The starting design is a 90-residue minibinder against a PAS domain-containing protein from Ferrovibrio.

Target sequence: MSCPEELRSLEAFWHMKRGGRALPRRSDFTPEELRPWLGNLAIIAVERDMRDMRFRVALSGTQLDSYRGHGITGRYVDEVCSGIEDTTPYYRDCVTRGMPVHYLHDNSPNSAIYTDMGKMLLPLSEDGVTVDRILVAMYPLPANDSGCDTYAMAG

Starting binder: MSLFNLDNLKSIKFKIEGKDEDGNPIAFIEAIAKSGEKFSFRALVFKEFAELVKEIEKSGDKKEILDYFLENWDIHFEAYDKYLKEEANQ

A model of the two together, with the target as the first chain:
């Protein structure tokens, strides 16, 4: 089991909100509806300049800030990954494909306690075509996936 | 039973805490339910909303802060989104 249950349930909720549309709107979600995930959410603004694309943290739940050890609101994803794995390709993939992206995030540079994280990127579009926001959630992997596992990584 | 109901809240705070590199204020919002459940956010405040959020911060009124959050939390995003779209199209 490699996916935190909270991420699976959030992705299911995202599919429910979009219904038959390709993408839900950010405005389709309320704080009340997002309550089960709130502290673990961020909203990323997709900024486009000509053909360039950058990802700015517009809102971040403080549980995410605690996993990183500091606040990142107002910062760009490319600025906060300096010296750690560059995660911007995942955000670009999410925007380009208009589909959820789930990956395992190595948070060990930021925390000795919260090291292996599941991370979910969910695209949002107010006009139904252009991804303008990404709803991000991050949760620790279940203990049995990160504990005393001695398996070599497959594939 | 909603966390976003005044009767269920122990406290709610709204405070401007710093700025981003472009000078946009960052708002800290924290709510603690009587149950002990807690949520908090840091969100960009686009410059045209700066005076509004200063007034909310000054009030300290729990109902005013909650009403603002529930009714307007995403207005900052909507204005920012329009700004980004206009910049991309010019």
């Amino acid at each position: 089991m490699s996916c935190p249950e909270e991420l699976r349930s959030l992705e299911a909720f995202w599919h429910m909100k979009r219904g038959g549309r390709a993408l839900p709107r950010r405005s389709d979600f309320t704080p009340e509806e997002l309550r089960p995930w709130l502290g673990n959410l961020a909203i990323i603004a997709v900024e486009r300049d000509m053909r360039d694309m950058r990802f700015r943290v517009a809102l971040s739940g403080t549980q995410l800030d605690s996993y990183r050890g500091h606040g990142i609101t107002g910062r760009y994803v490319d600025e906060v990954c300096s010296g750690i794995e560059d995660t911007t390709p995942y955000y670009r993939d999410c925007v380009t494909r208009g589909m959820p992206v789930h990956y395992l995030h190595d948070n060990s540079p930021n925390s000795a306690i919260y090291t292996d994280m599941g991370k979910m990127l969910l695209p949002l579009s107010e006009d139904g075509v252009t991804v303008d926001r990404i709803l991000v959630a991050m949760y620790p992997l279940p203990a049995n996936d990160s504990g005393c596992d001695t398996y070599a990584m497959a594939g | 039973m909603s966390l976003f109901n005044l009767d269920n809240l122990k406290s709610i705070k709204f405070k401007i805490e710093g700025k981003d590199e472009d000078g946009n204020p960052i708002a800290f919002i924290e709510a603690i339910a009587k149950s002990g459940e807690k949520f908090s956010f840091r969100a960009l405040v686009f410059k045209e909303f700066a005076e509004l959020v200063k007034e909310i911060e000054k009030s300290g009124d729990k109902k005013e802060i909650l009403d603002y959050f529930l009714e307007n939390w995403d207005i900052h995003f909507e204005a920012y989104d329009k700004y980004l779209k206009e910049e991309a199209n010019q």

The binder's third strand pairs with the target backbone at A58, S60 and T62. Its second helix covers target P31, I43 and L59, with salt bridges nearby, and its N-terminal loop rests against target P31, E32 and R35. All structures and binding outcomes here are computed, with nothing measured experimentally. Each step mutates the baseline, meaning the best design so far.

## Step 1: H76L

Q: Binder H76, in helix 2, has no steady target contact. What does H76L do?

A: The modelled interface improves, and H76L joins the baseline. Leucine makes no steady contact either, so the contacts leave the gain unexplained.

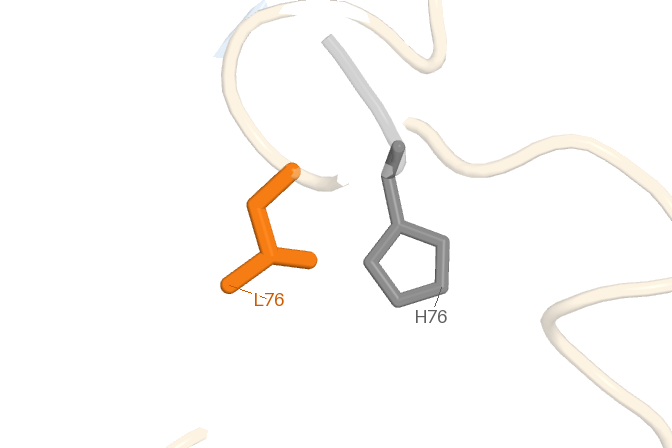
H76L, with the old binder overlaid on the new pose: old side chain gray, new orange, and no target residues (blue elsewhere) near enough to draw. These views use one predicted model apiece and draw its polar contacts as dashes; the text goes by what most predictions agree on, which may be fewer bonds.

## Step 2: N24T+E78R

Q: Binder N24 (strand 2) grazes target R56, and binder E78 (helix 2) grazes target R26. How does N24T+E78R fare?

A: Predicted binding is essentially unchanged, so the baseline stays. T24 has no steady contact. R78 lies against target R26 but near target R133, where repulsion may offset the packing.

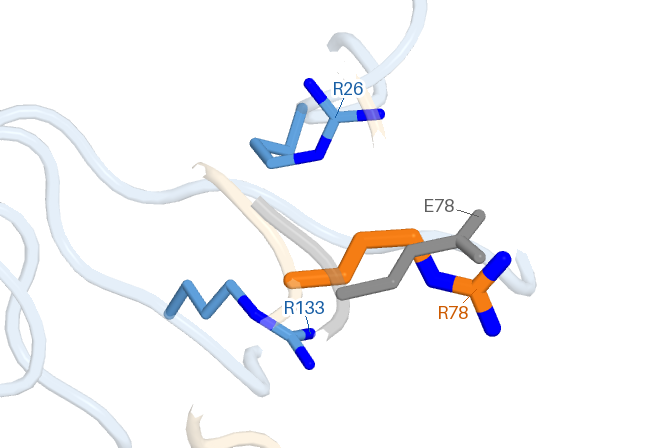
E78R beside target R26 and R133.

## Step 3: I26N

Q: Binder I26, in strand 2, only brushes target T73. What follows from I26N?

A: The modelled interaction gets much weaker. Asparagine still brushes T73, but binder R42 loses its salt bridge to target D65, and binder W73 its hydrogen bond to target F29. Isoleucine may support the binder's fold.

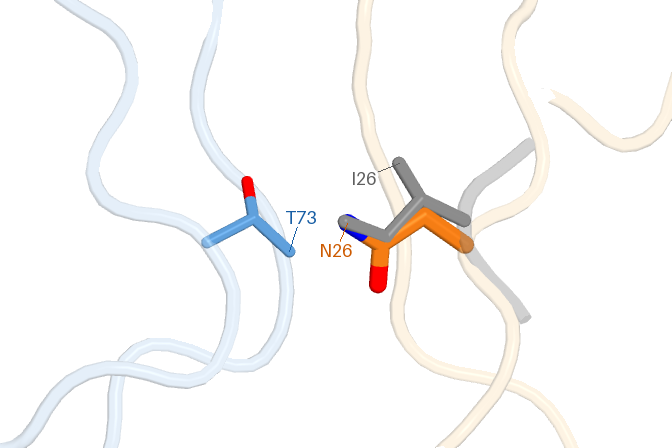
I26N beside target T73.

## Step 4: R42A+A43I

Q: In strand 3, binder R42 bonds with target S60, D65 and T73, while binder A43 touches target L59. What about R42A+A43I?

A: The modelled interface deteriorates sharply. Contacts with T73 and L59 survive, but the D65 salt bridge and S60 backbone pairing disappear. Losing arginine or crowding the strand with isoleucine could be responsible.

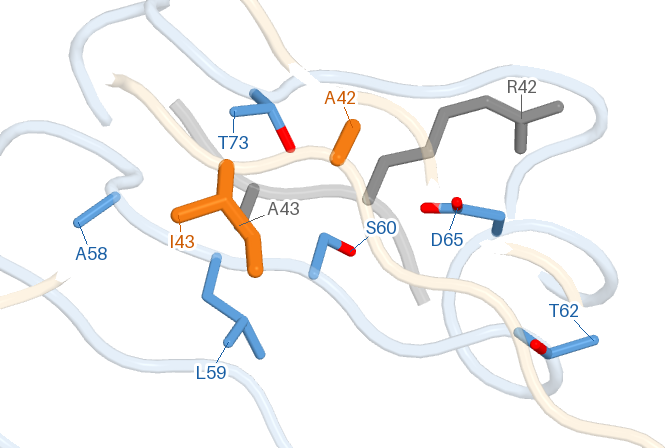
R42A+A43I with target L59, S60, D65 and T73.

## Step 5: N24Y+F41S

Q: Binder N24 skims target R56, and binder F41 (strand 3) rests on target L59. How does N24Y+F41S compare?

A: It is predicted to destabilize the complex greatly. Y24 packs against R56, but S41 only grazes target L59 through T62. Serine probably leaves a hydrophobic space unfilled, though neither mutation is tested alone.

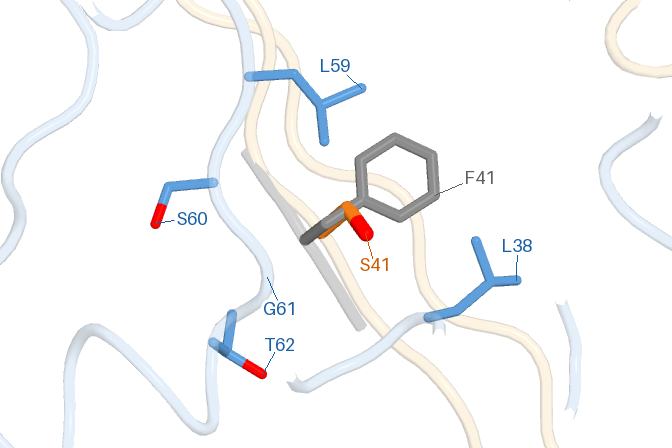
F41S with target L38 and L59 through T62.

## Step 6: F41L+Y80A

Q: Binder F41 contacts target L59. Binder Y80 (helix 2) hydrogen-bonds to target E47 and R56 and lies against R56 and A58. What does F41L+Y80A do?

A: The pair is predicted to strengthen binding and enters the baseline. L41 keeps the L59 contact, while A80 touches only A58. A better fit for leucine may outweigh the lost hydrogen bonds.

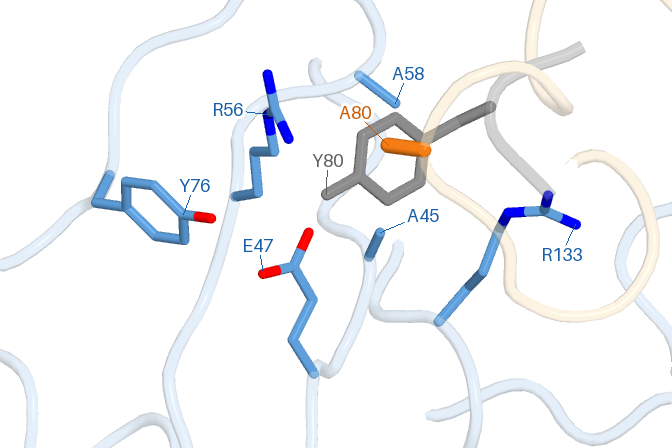
Y80A with target A45, E47, R56 and A58.

## Step 7: L41V

Q: Binder L41 now sits against target L59. What happens with L41V?

A: The modelled interaction gets weaker. Valine touches target L59 and G61, while binder D81 loses its packing against target R133. The shorter, beta-branched side chain may fill this space less well.

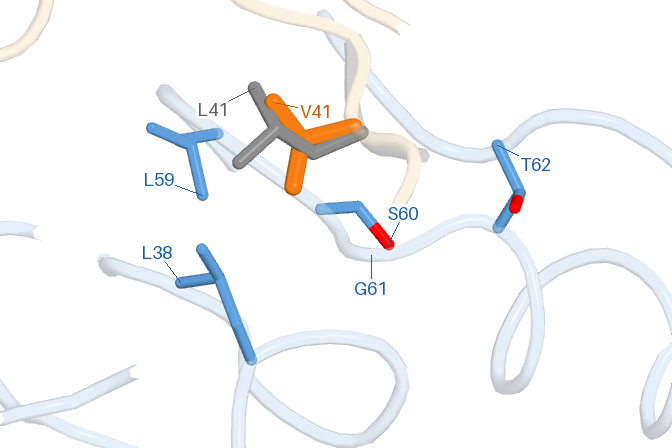
L41V with target L38, L59 and G61.

## Step 8: F69M+L70F

Q: Binder F69 and L70, in helix 2, both lean on target P31. How does F69M+L70F fare?

A: The modelled interface deteriorates markedly. Neither replacement holds a steady target contact. Both are hydrophobic, which suggests that shape matters around this proline.

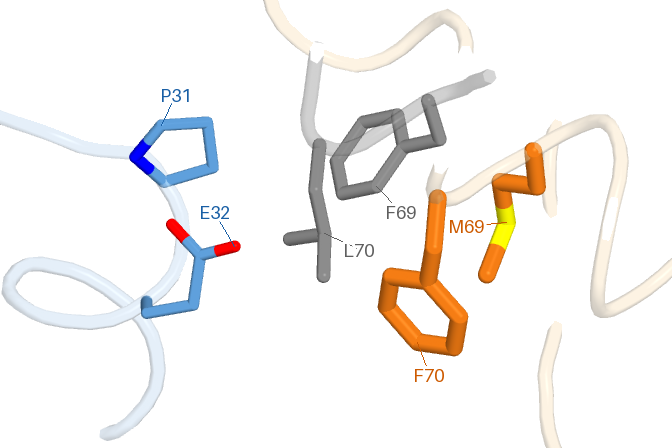
F69M+L70F beside target P31 and E32.

## Step 9: R42G+A43E

Q: Binder R42 engages target S60, T62, D65 and T73, and binder A43 meets target L59. What follows from R42G+A43E?

A: This is predicted to weaken binding severely, and no reliable pose emerges. Glycine probably loosens the strand while removing the salt bridge, and glutamate would put a charge against hydrophobic L59.

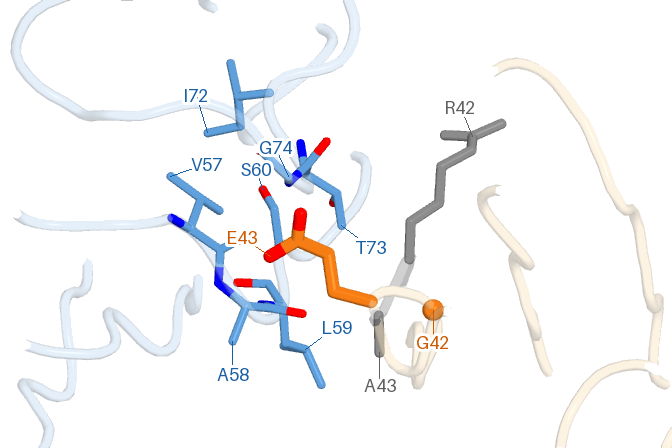
R42G+A43E overlaid on the earlier pose, with target L59, S60 and T73.

## Step 10: F4D+F77R

Q: Binder F4, in the N-terminal loop, covers target P31, E32, R35 and L38. Binder F77 (helix 2) contacts target R26, I43, L59 and R133. What about F4D+F77R?

A: The modelled interaction gets far weaker, and the binder cannot be placed with confidence. Both aromatic rings give way to charges, probably costing packing, and R77 may repel the target's arginines.

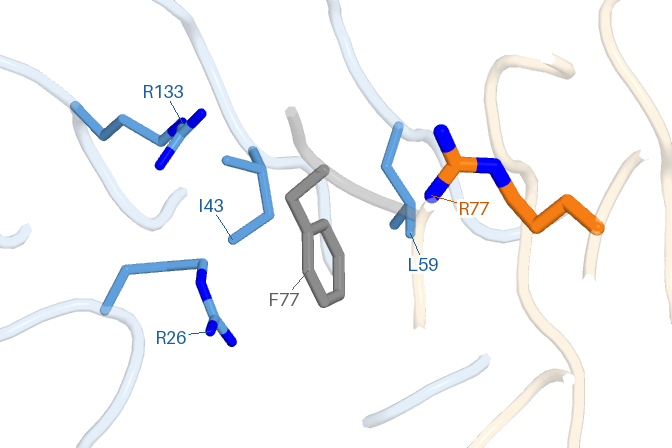
F77R overlaid on the earlier pose, with target R26, I43, L59 and R133.

## Step 11: L44K

Q: Binder L44 (strand 3) pairs with the backbone of target A58 and nestles among target R56, T73 and G74. What does L44K do?

A: It is predicted to destabilize the complex severely, leaving the pose uncertain. Lysine would plausibly bury a positive charge beside R56.

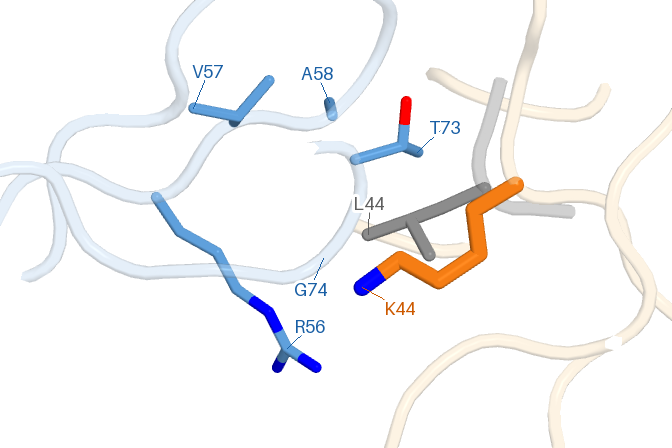
L44K with target R56, A58, T73 and G74.

## Step 12: L41F

Q: Binder L41 touches target L59. What happens when L41F restores the original residue?

A: The modelled interface deteriorates. Phenylalanine contacts target L59 and G61, and binder E78 gains a salt bridge to target R26, but binder R42 loses packing against target T73. This isolates leucine's advantage, possibly one of size.

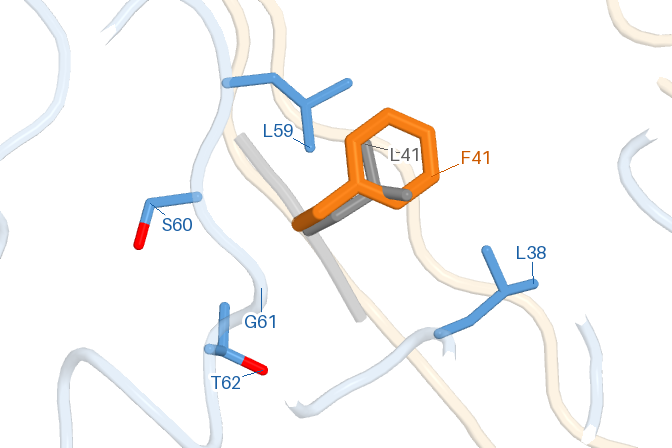
L41F with target L38, L59 and G61.

## Step 13: F39I+A80Y

Q: Binder F39 (strand 3) lies on target L38, and binder A80 on target A58. How does F39I+A80Y compare?

A: The modelled interaction gets stronger, and both mutations are kept. I39 reaches target R35 as well as L38. Y80 packs against target A45 and R56 and regains its hydrogen bond to target E47. Either mutation could supply the gain.

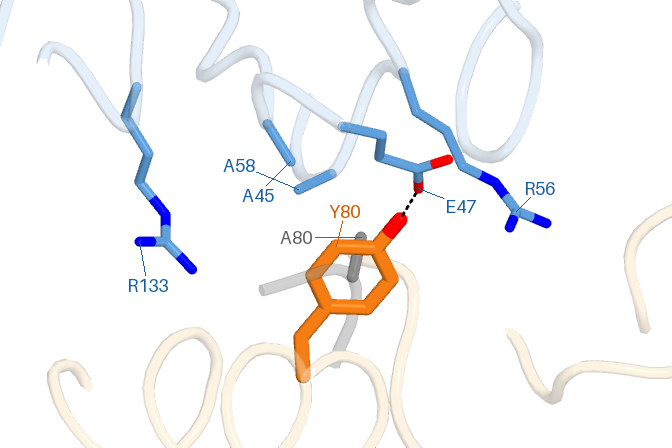
A80Y with target A45, E47, R56 and A58.

## Step 14: W73N+L84I

Q: In helix 2, binder W73 covers target P31, I43 and L59 and hydrogen-bonds to the backbone of target F29. Binder L84 grazes target E47. What follows from W73N+L84I?

A: The pair is predicted to weaken binding greatly. N73 retains only P31, and I84 has no steady contact. Losing tryptophan's broad ring and hydrogen bond is the likelier cause, though it is not isolated.

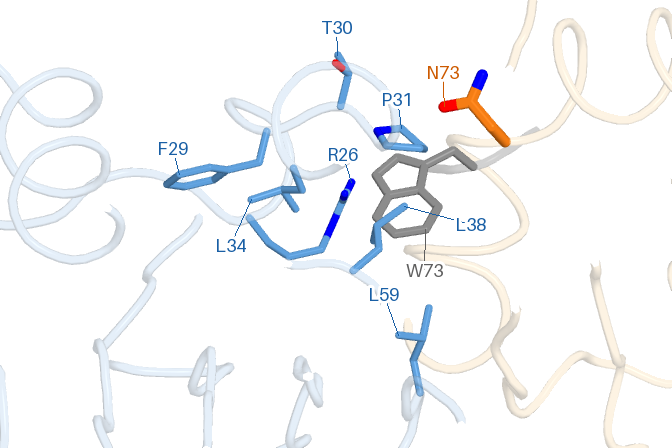
W73N with target F29, P31 and L59.

## Step 15: F4W

Q: Binder F4 fits against target P31, E32, R35 and L38. What does F4W do?

A: The modelled interaction gets weaker. Tryptophan merely brushes R35, and binder S2 loses its hydrogen bond to target E32. The larger ring may displace the loop.

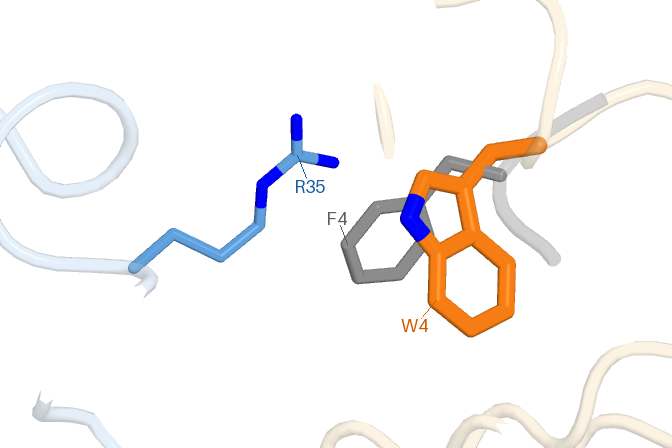
F4W beside target R35, with the old binder overlaid on the new pose.

## Step 16: I26Y+L70Q

Q: Binder I26 skims target T73, and binder L70 rests on target P31. How does I26Y+L70Q fare?

A: The modelled interface deteriorates sharply. Y26 packs against T73 and hydrogen-bonds to its backbone, but Q70 leaves P31, and binder S2 and I39 lose packing against target R35. Lost hydrophobic contact or a disturbed fold may outweigh the new bond.

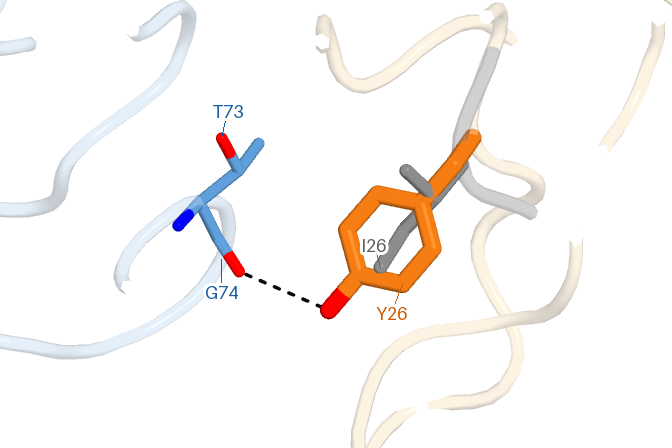
I26Y beside target T73 and G74.

## What the predictions favor

The best design comes from step 13 and carries F39I+F41L+H76L, with Y80 restored. Its modelled interface is confident and greatly improved over the start.

Final binder: MSLFNLDNLKSIKFKIEGKDEDGNPIAFIEAIAKSGEKISLRALVFKEFAELVKEIEKSGDKKEILDYFLENWDILFEAYDKYLKEEANQ

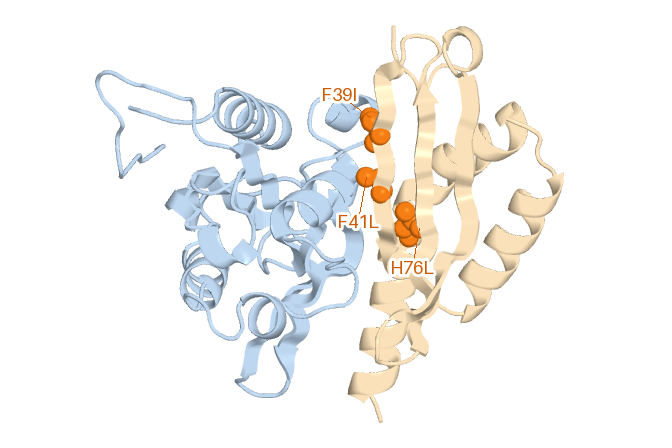
The final complex, with the target pale blue, the binder pale orange and side chains that differ from the start as orange spheres.

The predictions favor a binder strand paired with target A58, S60 and T62. Along it, they favor arginine at 42 to reach target D65, a small residue at 43 and leucine at 44. Position 41 prefers leucine to valine or phenylalanine, and isoleucine appears to suit 39.

Around the strand, they favor hydrophobic side chains of the right shape: binder F4, F69, L70 and W73 around target P31, and binder W73 and F77 over target I43 and L59. Binder Y80 adds a hydrogen bond at the edge, while binder I26 and L76 are favored despite little or no target contact. Many of these preferences rest on paired mutations and remain tentative. The changes to avoid are charged or small polar residues at the hydrophobic positions, extra bulk at position 4, and anything that disturbs the strand pairing.